Side-chain replacements in a minibinder against a bacterial TIR domain

The target was a toll/interleukin-1 receptor (TIR) domain-containing protein from the Terrabacteria group. Its site combined a helical surface with adjoining loops and strand, presenting hydrophobic side chains alongside charged ones.

Target sequence: MSPPPKPPDIVEKDFRYDVYISYVDEEPDATWVWDTLLPRLEQAGLRIAVSGDVETPGVARLINIEDGIAQSKRTIVVLSEAYLADNVTEFENVLVQTMGIQEGSYRLLPIKFTPIDPNRLPTRLSMVTTLDLVHPRRAQREFDRLVQALQGPLPRR

Starting binder sequence: QEADIEVVPDPDRGILEIYLRDNGEVVFVIEVNYDPDDPDYRRALEEFIEWLRELWERYRRRQ

This is the structural model for those sequences.
Amino acid sequence: MSPPPKPPDIVEKDFRYDVYISYVDEEPDATWVWDTLLPRLEQAGLRIAVSGDVETPGVARLINIEDGIAQSKRTIVVLSEAYLADNVTEFENVLVQTMGIQEGSYRLLPIKFTPIDPNRLPTRLSMVTTLDLVHPRRAQREFDRLVQALQGPLPRR
Amino acid sequence: QEADIEVVPDPDRGILEIYLRDNGEVVFVIEVNYDPDDPDYRRALEEFIEWLRELWERYRRRQ
């Protein structure tokens, strides 16, 4: 009698996407997302969904934020002054959609790639801790950490 | 009066972890900057927590 097969590591839901990316389709954010963020994630073999309606091979475009978050293991929010100037309601919707996840998993990953002046924002928005991709030398390490977090199991709490 | 908020400082990382619990189970976690030397920090934190409670109530109404 052969030994039984090793049981699979059952940690997480089977998601259609590894990551949904919420960003504002304005400069400099759009260029940074499409020229820097997405290529790094794609090179790591991640399945990516983004907000918006422009078709690009290999990247799913989802207009509906709820579907993007529900179908994705993690949600990246690209926080910037441009994002927060026009998209506070969208940020609140992202937060609400990540609440109540039964596994108690932490799915939200706020990131920034450009300095944000806290004096230009309501205090509550400036308090959010972000993964900091602003400085080029540190950004290389922080991208590796981001990719590793996206490839790994959801944290438990 | 629906969800409990637990605040856990991590000064070595310069963050404050905010846990939202429903019936003892963690349903949301967010990290905020921990800056207790800022004279406005306590008020800013109270406003942030109030904002989270409002968002949690919005979530619950959708259920």

The 63-residue binder met this site mainly through its third strand, which formed backbone hydrogen bonds with the target, and through one face of its helix. Each variant was made from the current lead, the best design at that point, and compared with it. All structures and binding effects described here were computational predictions, and none was measured.

L20V, in the binder's second strand, left predicted affinity essentially unchanged. The leucine had only grazed target M99, and the shorter valine made no lasting contact, so there was apparently little to lose. The starting design remained the lead.

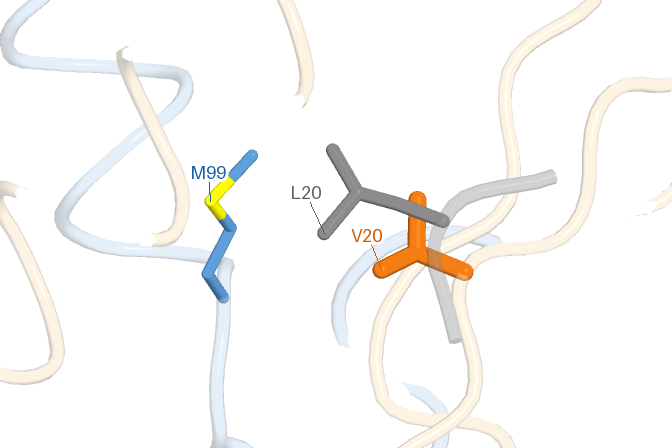
Replacement L20V near target M99, with the old side chain in gray, the new one in orange and target residues in blue. The close-ups each come from a single predicted structure, whose polar contacts are dashed; the text counts only contacts that most of the models share.

I30E, in the third strand, was predicted to weaken binding and was set aside. The isoleucine had lightly touched target L95, Y106 and V128, whereas the variant could not be placed reliably on the target. Burying a carboxylate among these largely nonpolar groups was probably costly.

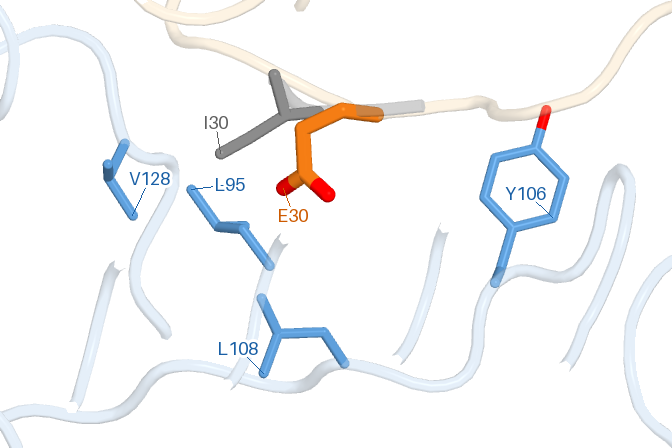
Replacement I30E with target L95, Y106, L108 and V128.

With E25R, also in the third strand, predicted affinity increased. The glutamate had made no persistent contact, but the arginine hydrogen-bonded to the backbone of target Q102. Binder V26 also settled against target G104, and binder E31 gained a backbone hydrogen bond with target Y106. A long, positive side chain plausibly suited a loop that carried the acidic target residue E103. This variant became the lead.

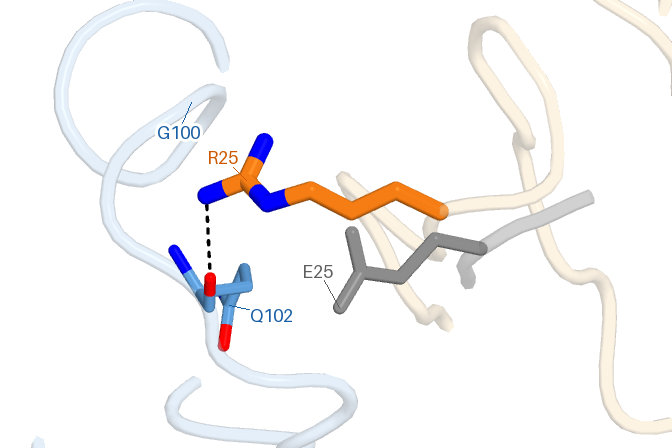
Replacement E25R with target G100 and Q102.

Y41F, in the helix, scored above the current lead and was carried forward. Both rings lay against target M127, so removing the hydroxyl may have improved the match to a nonpolar neighbor. Elsewhere, binder R25 exchanged its hydrogen bond for a salt bridge with target E103, and binder N33 lost a hydrogen bond to the backbone of target S126. Target R157 gained a salt bridge with binder E6 but also came near the like-charged binder R21. The source of the gain was therefore uncertain.

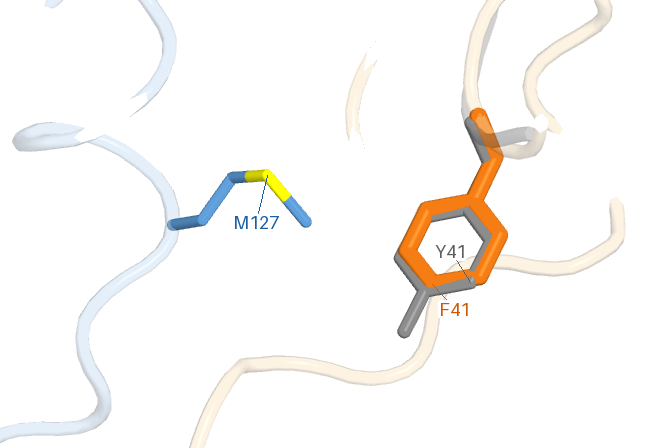
Replacement Y41F beside target M127.

For V26A/L55F, the predicted effect was strongly negative, and the pair was discarded. In the strand, alanine lost the valine's packing and backbone hydrogen bond with target G104. In the helix, leucine had fitted against target E92, L95, V96 and M99; phenylalanine kept V96 and M99 and reached I101 as the binder shifted. The ring may have been too bulky, although the loosened strand could equally have been responsible.

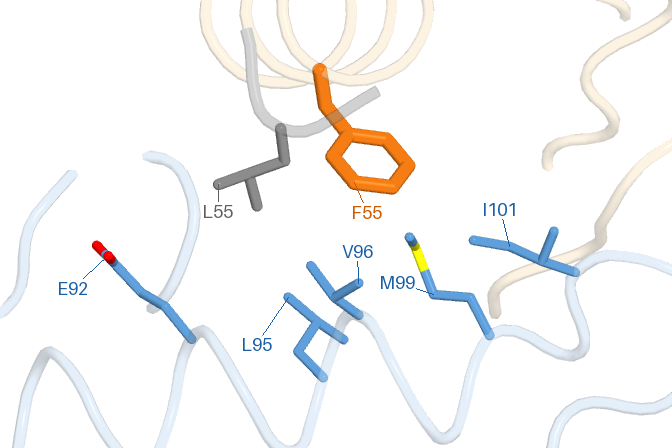
Replacement L55F with target E92, L95, V96, M99 and I101.

R25V/W51F was predicted to weaken binding greatly and was not kept. Valine could not maintain the salt bridge to target E103. The helix tryptophan had contacted target F91, E92, L95, R124 and L125 while hydrogen-bonding to E92. Phenylalanine, smaller and lacking the indole NH, lost both F91 and that bond. Either replacement could have accounted for the decline.

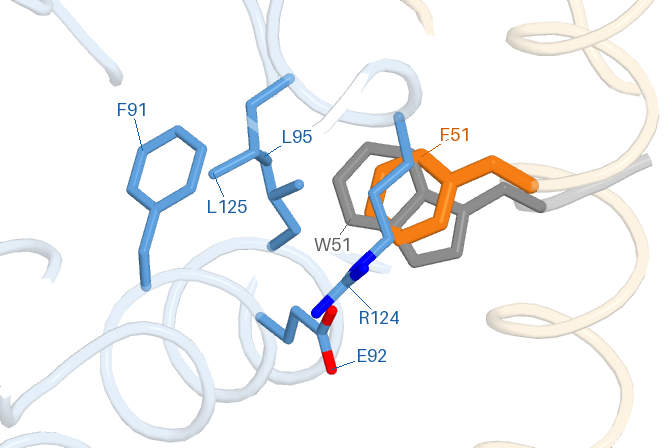
Replacement W51F with target F91, E92, L95, R124 and L125.

Predicted affinity decreased with F28L/R58T, leaving the lead as it was. The third-strand phenylalanine had covered target L95, T98 and M99, of which leucine retained only M99. In the helix, the short, neutral threonine gave up the arginine's salt bridge with target E92. Hydrophobic coverage and charge pairing were lost together, so their costs could not be separated.

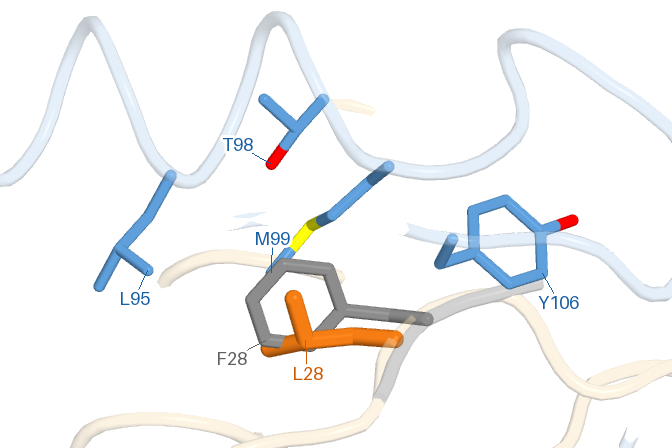
Replacement F28L with target L95, T98, M99 and Y106.

R62T, at the end of the helix, scored level with the current lead and was not adopted. The arginine had merely brushed target V96 and Q97, and threonine had no stable partner. This peripheral contact seemed dispensable.

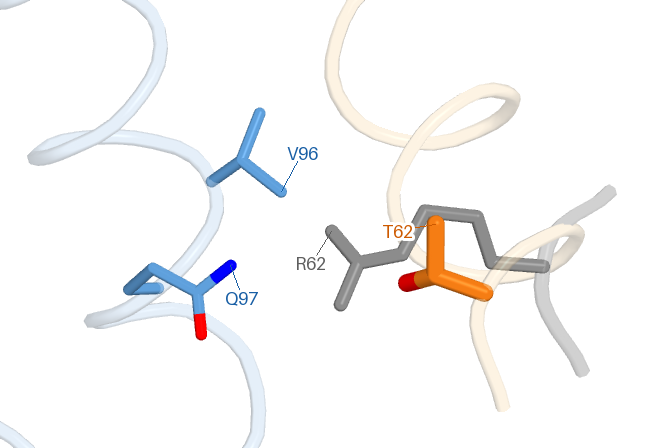
Replacement R62T near target V96 and Q97.

The predicted effect of Y19E, in the second strand, was neutral, and the tyrosine stayed. It had rested against target R157 and hydrogen-bonded to it, whereas glutamate hardly reached that residue despite its complementary charge. The salt bridges from binder E6 and R25 also disappeared, as did the close approach of binder R21 to target R157. These polar contacts were perhaps worth little on balance.

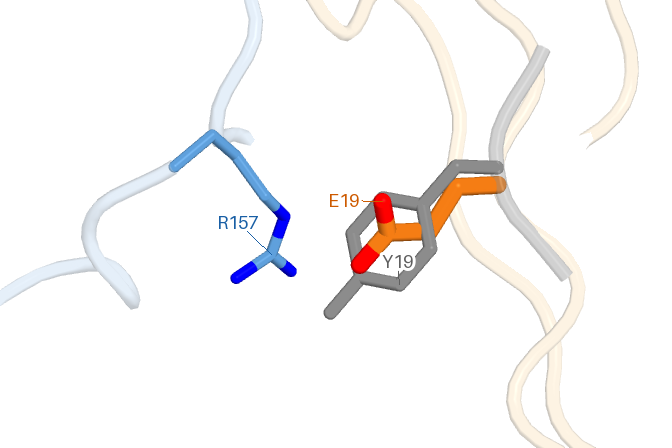
Replacement Y19E beside target R157.

I30T scored far below the current lead and was rejected. In this lead the isoleucine nestled against target L108 and V128, and the smaller, more polar threonine held neither. Binder I15 also lost contact with target T129, and the E6 and R25 salt bridges broke. Together with I30E, this suggested that the position needed a nonpolar side chain, for the interface and possibly for the binder's own fold.

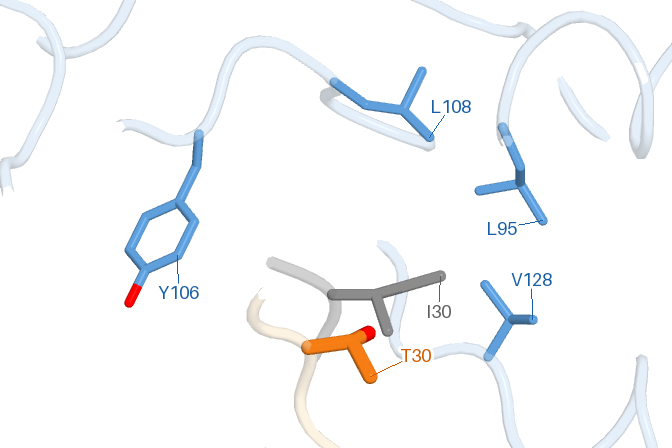
Replacement I30T with target L95, Y106, L108 and V128.

With I15P/F41W, predicted affinity decreased sharply, and neither replacement was retained. Proline weakened the second strand's contact with target T129, and tryptophan lost the contact that phenylalanine had made with target M127. Proline lacks a backbone NH and may have distorted the strand, while the larger ring may not have fitted, but neither was tested alone.

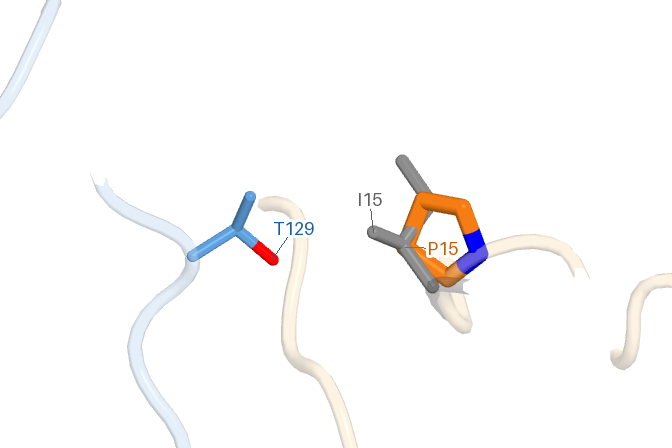
Replacement I15P beside target T129.

Q1G/V32I was predicted to strengthen binding and became the lead. Neither residue at the binder's N-terminus engaged the target. In the third strand, isoleucine preserved the valine's contact with target M127 and its backbone hydrogen bond to T129. Binder R25 and R58 gained packing with target E103 and V96, respectively, while binder E6 and R21 moved away from target R157 and binder W56 left target M99. The added methylene may have filled space better, but the contacts did not establish which replacement helped.

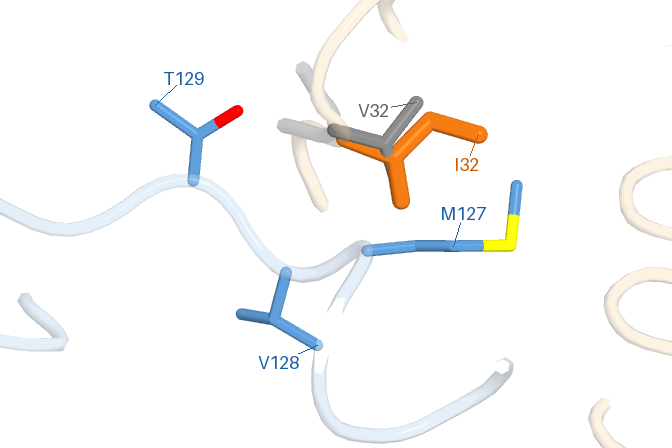
Replacement V32I with target M127, V128 and T129.

For R62W, the predicted effect was strongly negative, so the arginine was kept. In this lead it hydrogen-bonded to target N93, but the tryptophan variant yielded no trustworthy binding arrangement. Since threonine had been tolerated in an earlier lead, the bulky ring was a likelier cause than the loss of arginine, although no contact could confirm this.

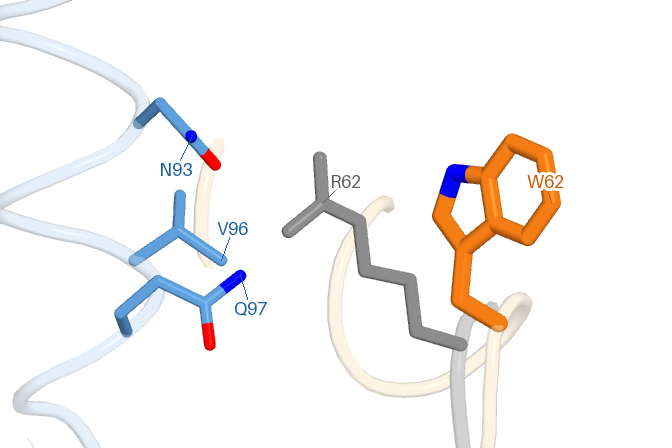
Replacement R62W, laid onto the earlier design's pose, with target N93, V96 and Q97.

L20S/L55Y scored well below the current lead and was dropped. Serine lost the leucine's contact with target M99. At position 55, leucine had touched target E92, L95 and V96, whereas tyrosine retained only V96, and the binder moved on the site. Both variants with an aromatic residue here thus shifted and fared poorly, which suggested limited room, though each carried another replacement.

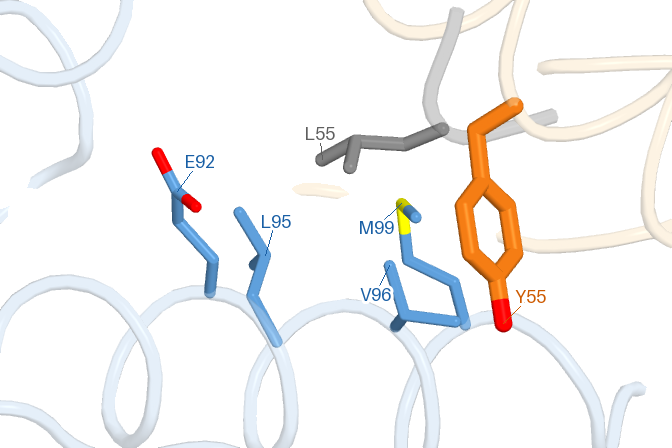
Replacement L55Y with target E92, L95, V96 and M99.

Predicted affinity fell steeply with F28Y/F48L, which was also discarded. Tyrosine kept target M99 but lost L95 and T98, perhaps because its hydroxyl was hard to accommodate. In the helix, leucine still reached target R124 and M127, as phenylalanine had. Binder I15, L20 and I30 also lost target contacts, indicating a wider loosening that could not be assigned to either replacement.

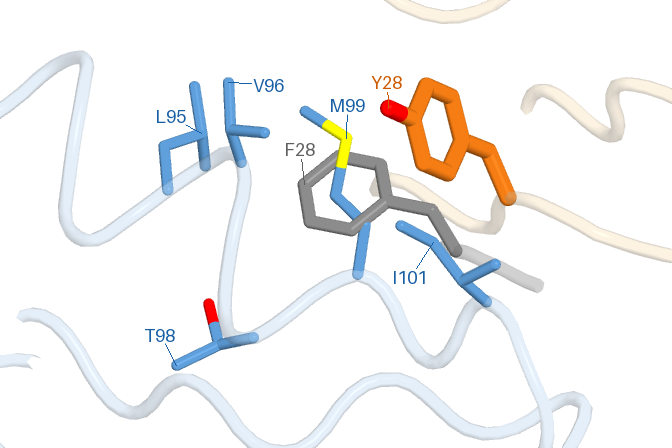
Replacement F28Y with target L95, V96, T98, M99 and I101.

V8I, in the first strand, made no appreciable difference to predicted affinity and was not carried forward. Neither side chain engaged the target, so the extra hydrophobic bulk had no partner there.

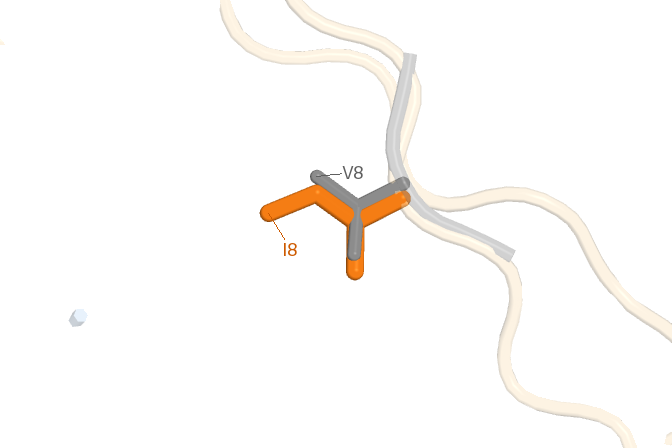
Replacement V8I, with no target residue close enough to be drawn.

R43A scored about the same as the current lead, which stood. Although it lay in the binding helix, this position held no target contact with either residue, and its positive charge appeared unnecessary.

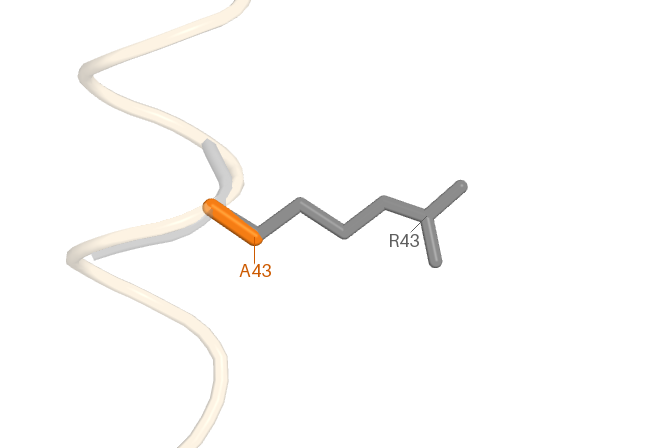
Replacement R43A, with no target residue close enough to be drawn.

For D4T, the predicted effect was negligible, and the aspartate remained. This first-strand position lay away from the target, consistent with its tolerance of losing a negative charge.

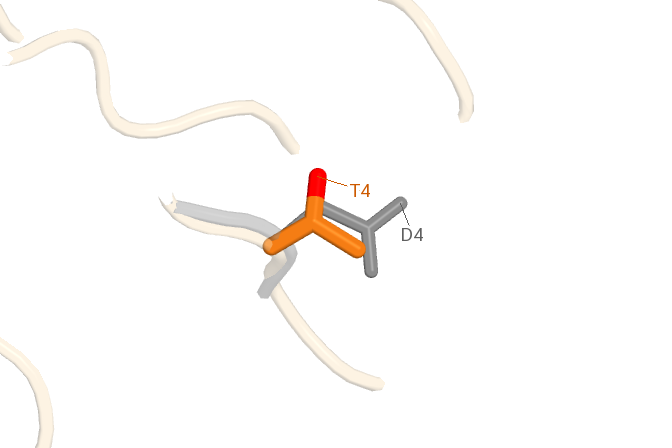
Replacement D4T, with no target residue close enough to be drawn.

A3P, in the N-terminal loop, left predicted affinity about where it was and was not adopted. Neither residue contacted the target. Binder L20 lost its contact with target M99 without evident cost, in keeping with L20V.

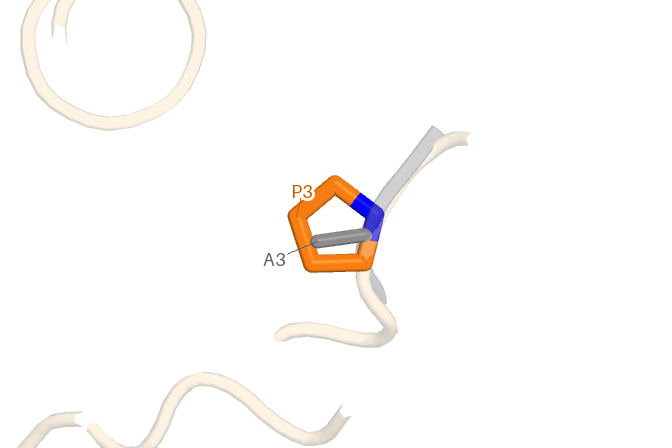
Replacement A3P, with no target residue close enough to be drawn.

The best design overall was therefore Q1G/E25R/V32I/Y41F. Its predicted binding was far stronger than that of the starting design, and its interface was modelled with confidence.

Final binder sequence: GEADIEVVPDPDRGILEIYLRDNGRVVFVIEINYDPDDPDFRRALEEFIEWLRELWERYRRRQ

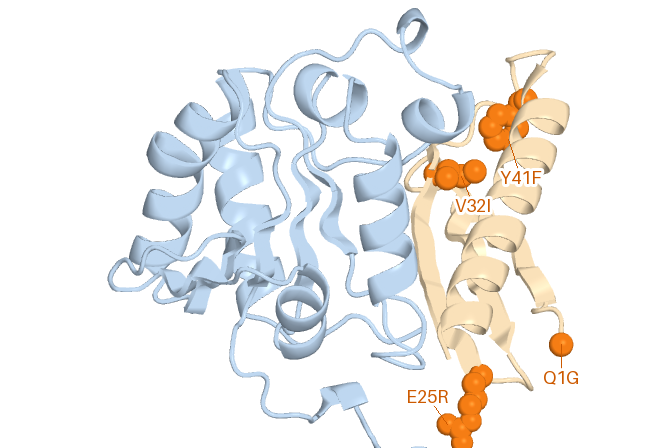
The final complex, with the target in pale blue, the binder in pale orange and the side chains that differ from the start as orange spheres.

Taken together, the predictions favored a binder strand anchored by backbone hydrogen bonds, from V26 and V27 to target G104 and G100, and from residues 31 to 33 to target M127 and T129. The clearest side-chain requirement was a nonpolar residue at binder position 30, where isoleucine faced target L108 and V128. Arginine was preferred to glutamate at binder position 25, near target E103, and phenylalanine to tyrosine at 41, against target M127. Isoleucine at 32 also lay against M127, although its benefit was never isolated.

Paired replacements gave more tentative support to binder F28 over target L95, T98 and M99, and to binder F48 against target R124 and M127. They likewise pointed to binder W51, which combined broad packing with a hydrogen bond to target E92, to the nonaromatic L55 beside it, and to R58 as a charge partner for E92. The predictions disfavored polar or charged residues at binder position 30 and tryptophan at 62 and, less certainly, aromatic rings at 55, smaller side chains at 26, 28 and 51, tyrosine at 28, proline at 15 and tryptophan at 41. Binder positions 3, 4, 8, 19 and 43 tolerated the replacements tried, as did 20 with valine and 62 with threonine, but none of these offered a predicted gain.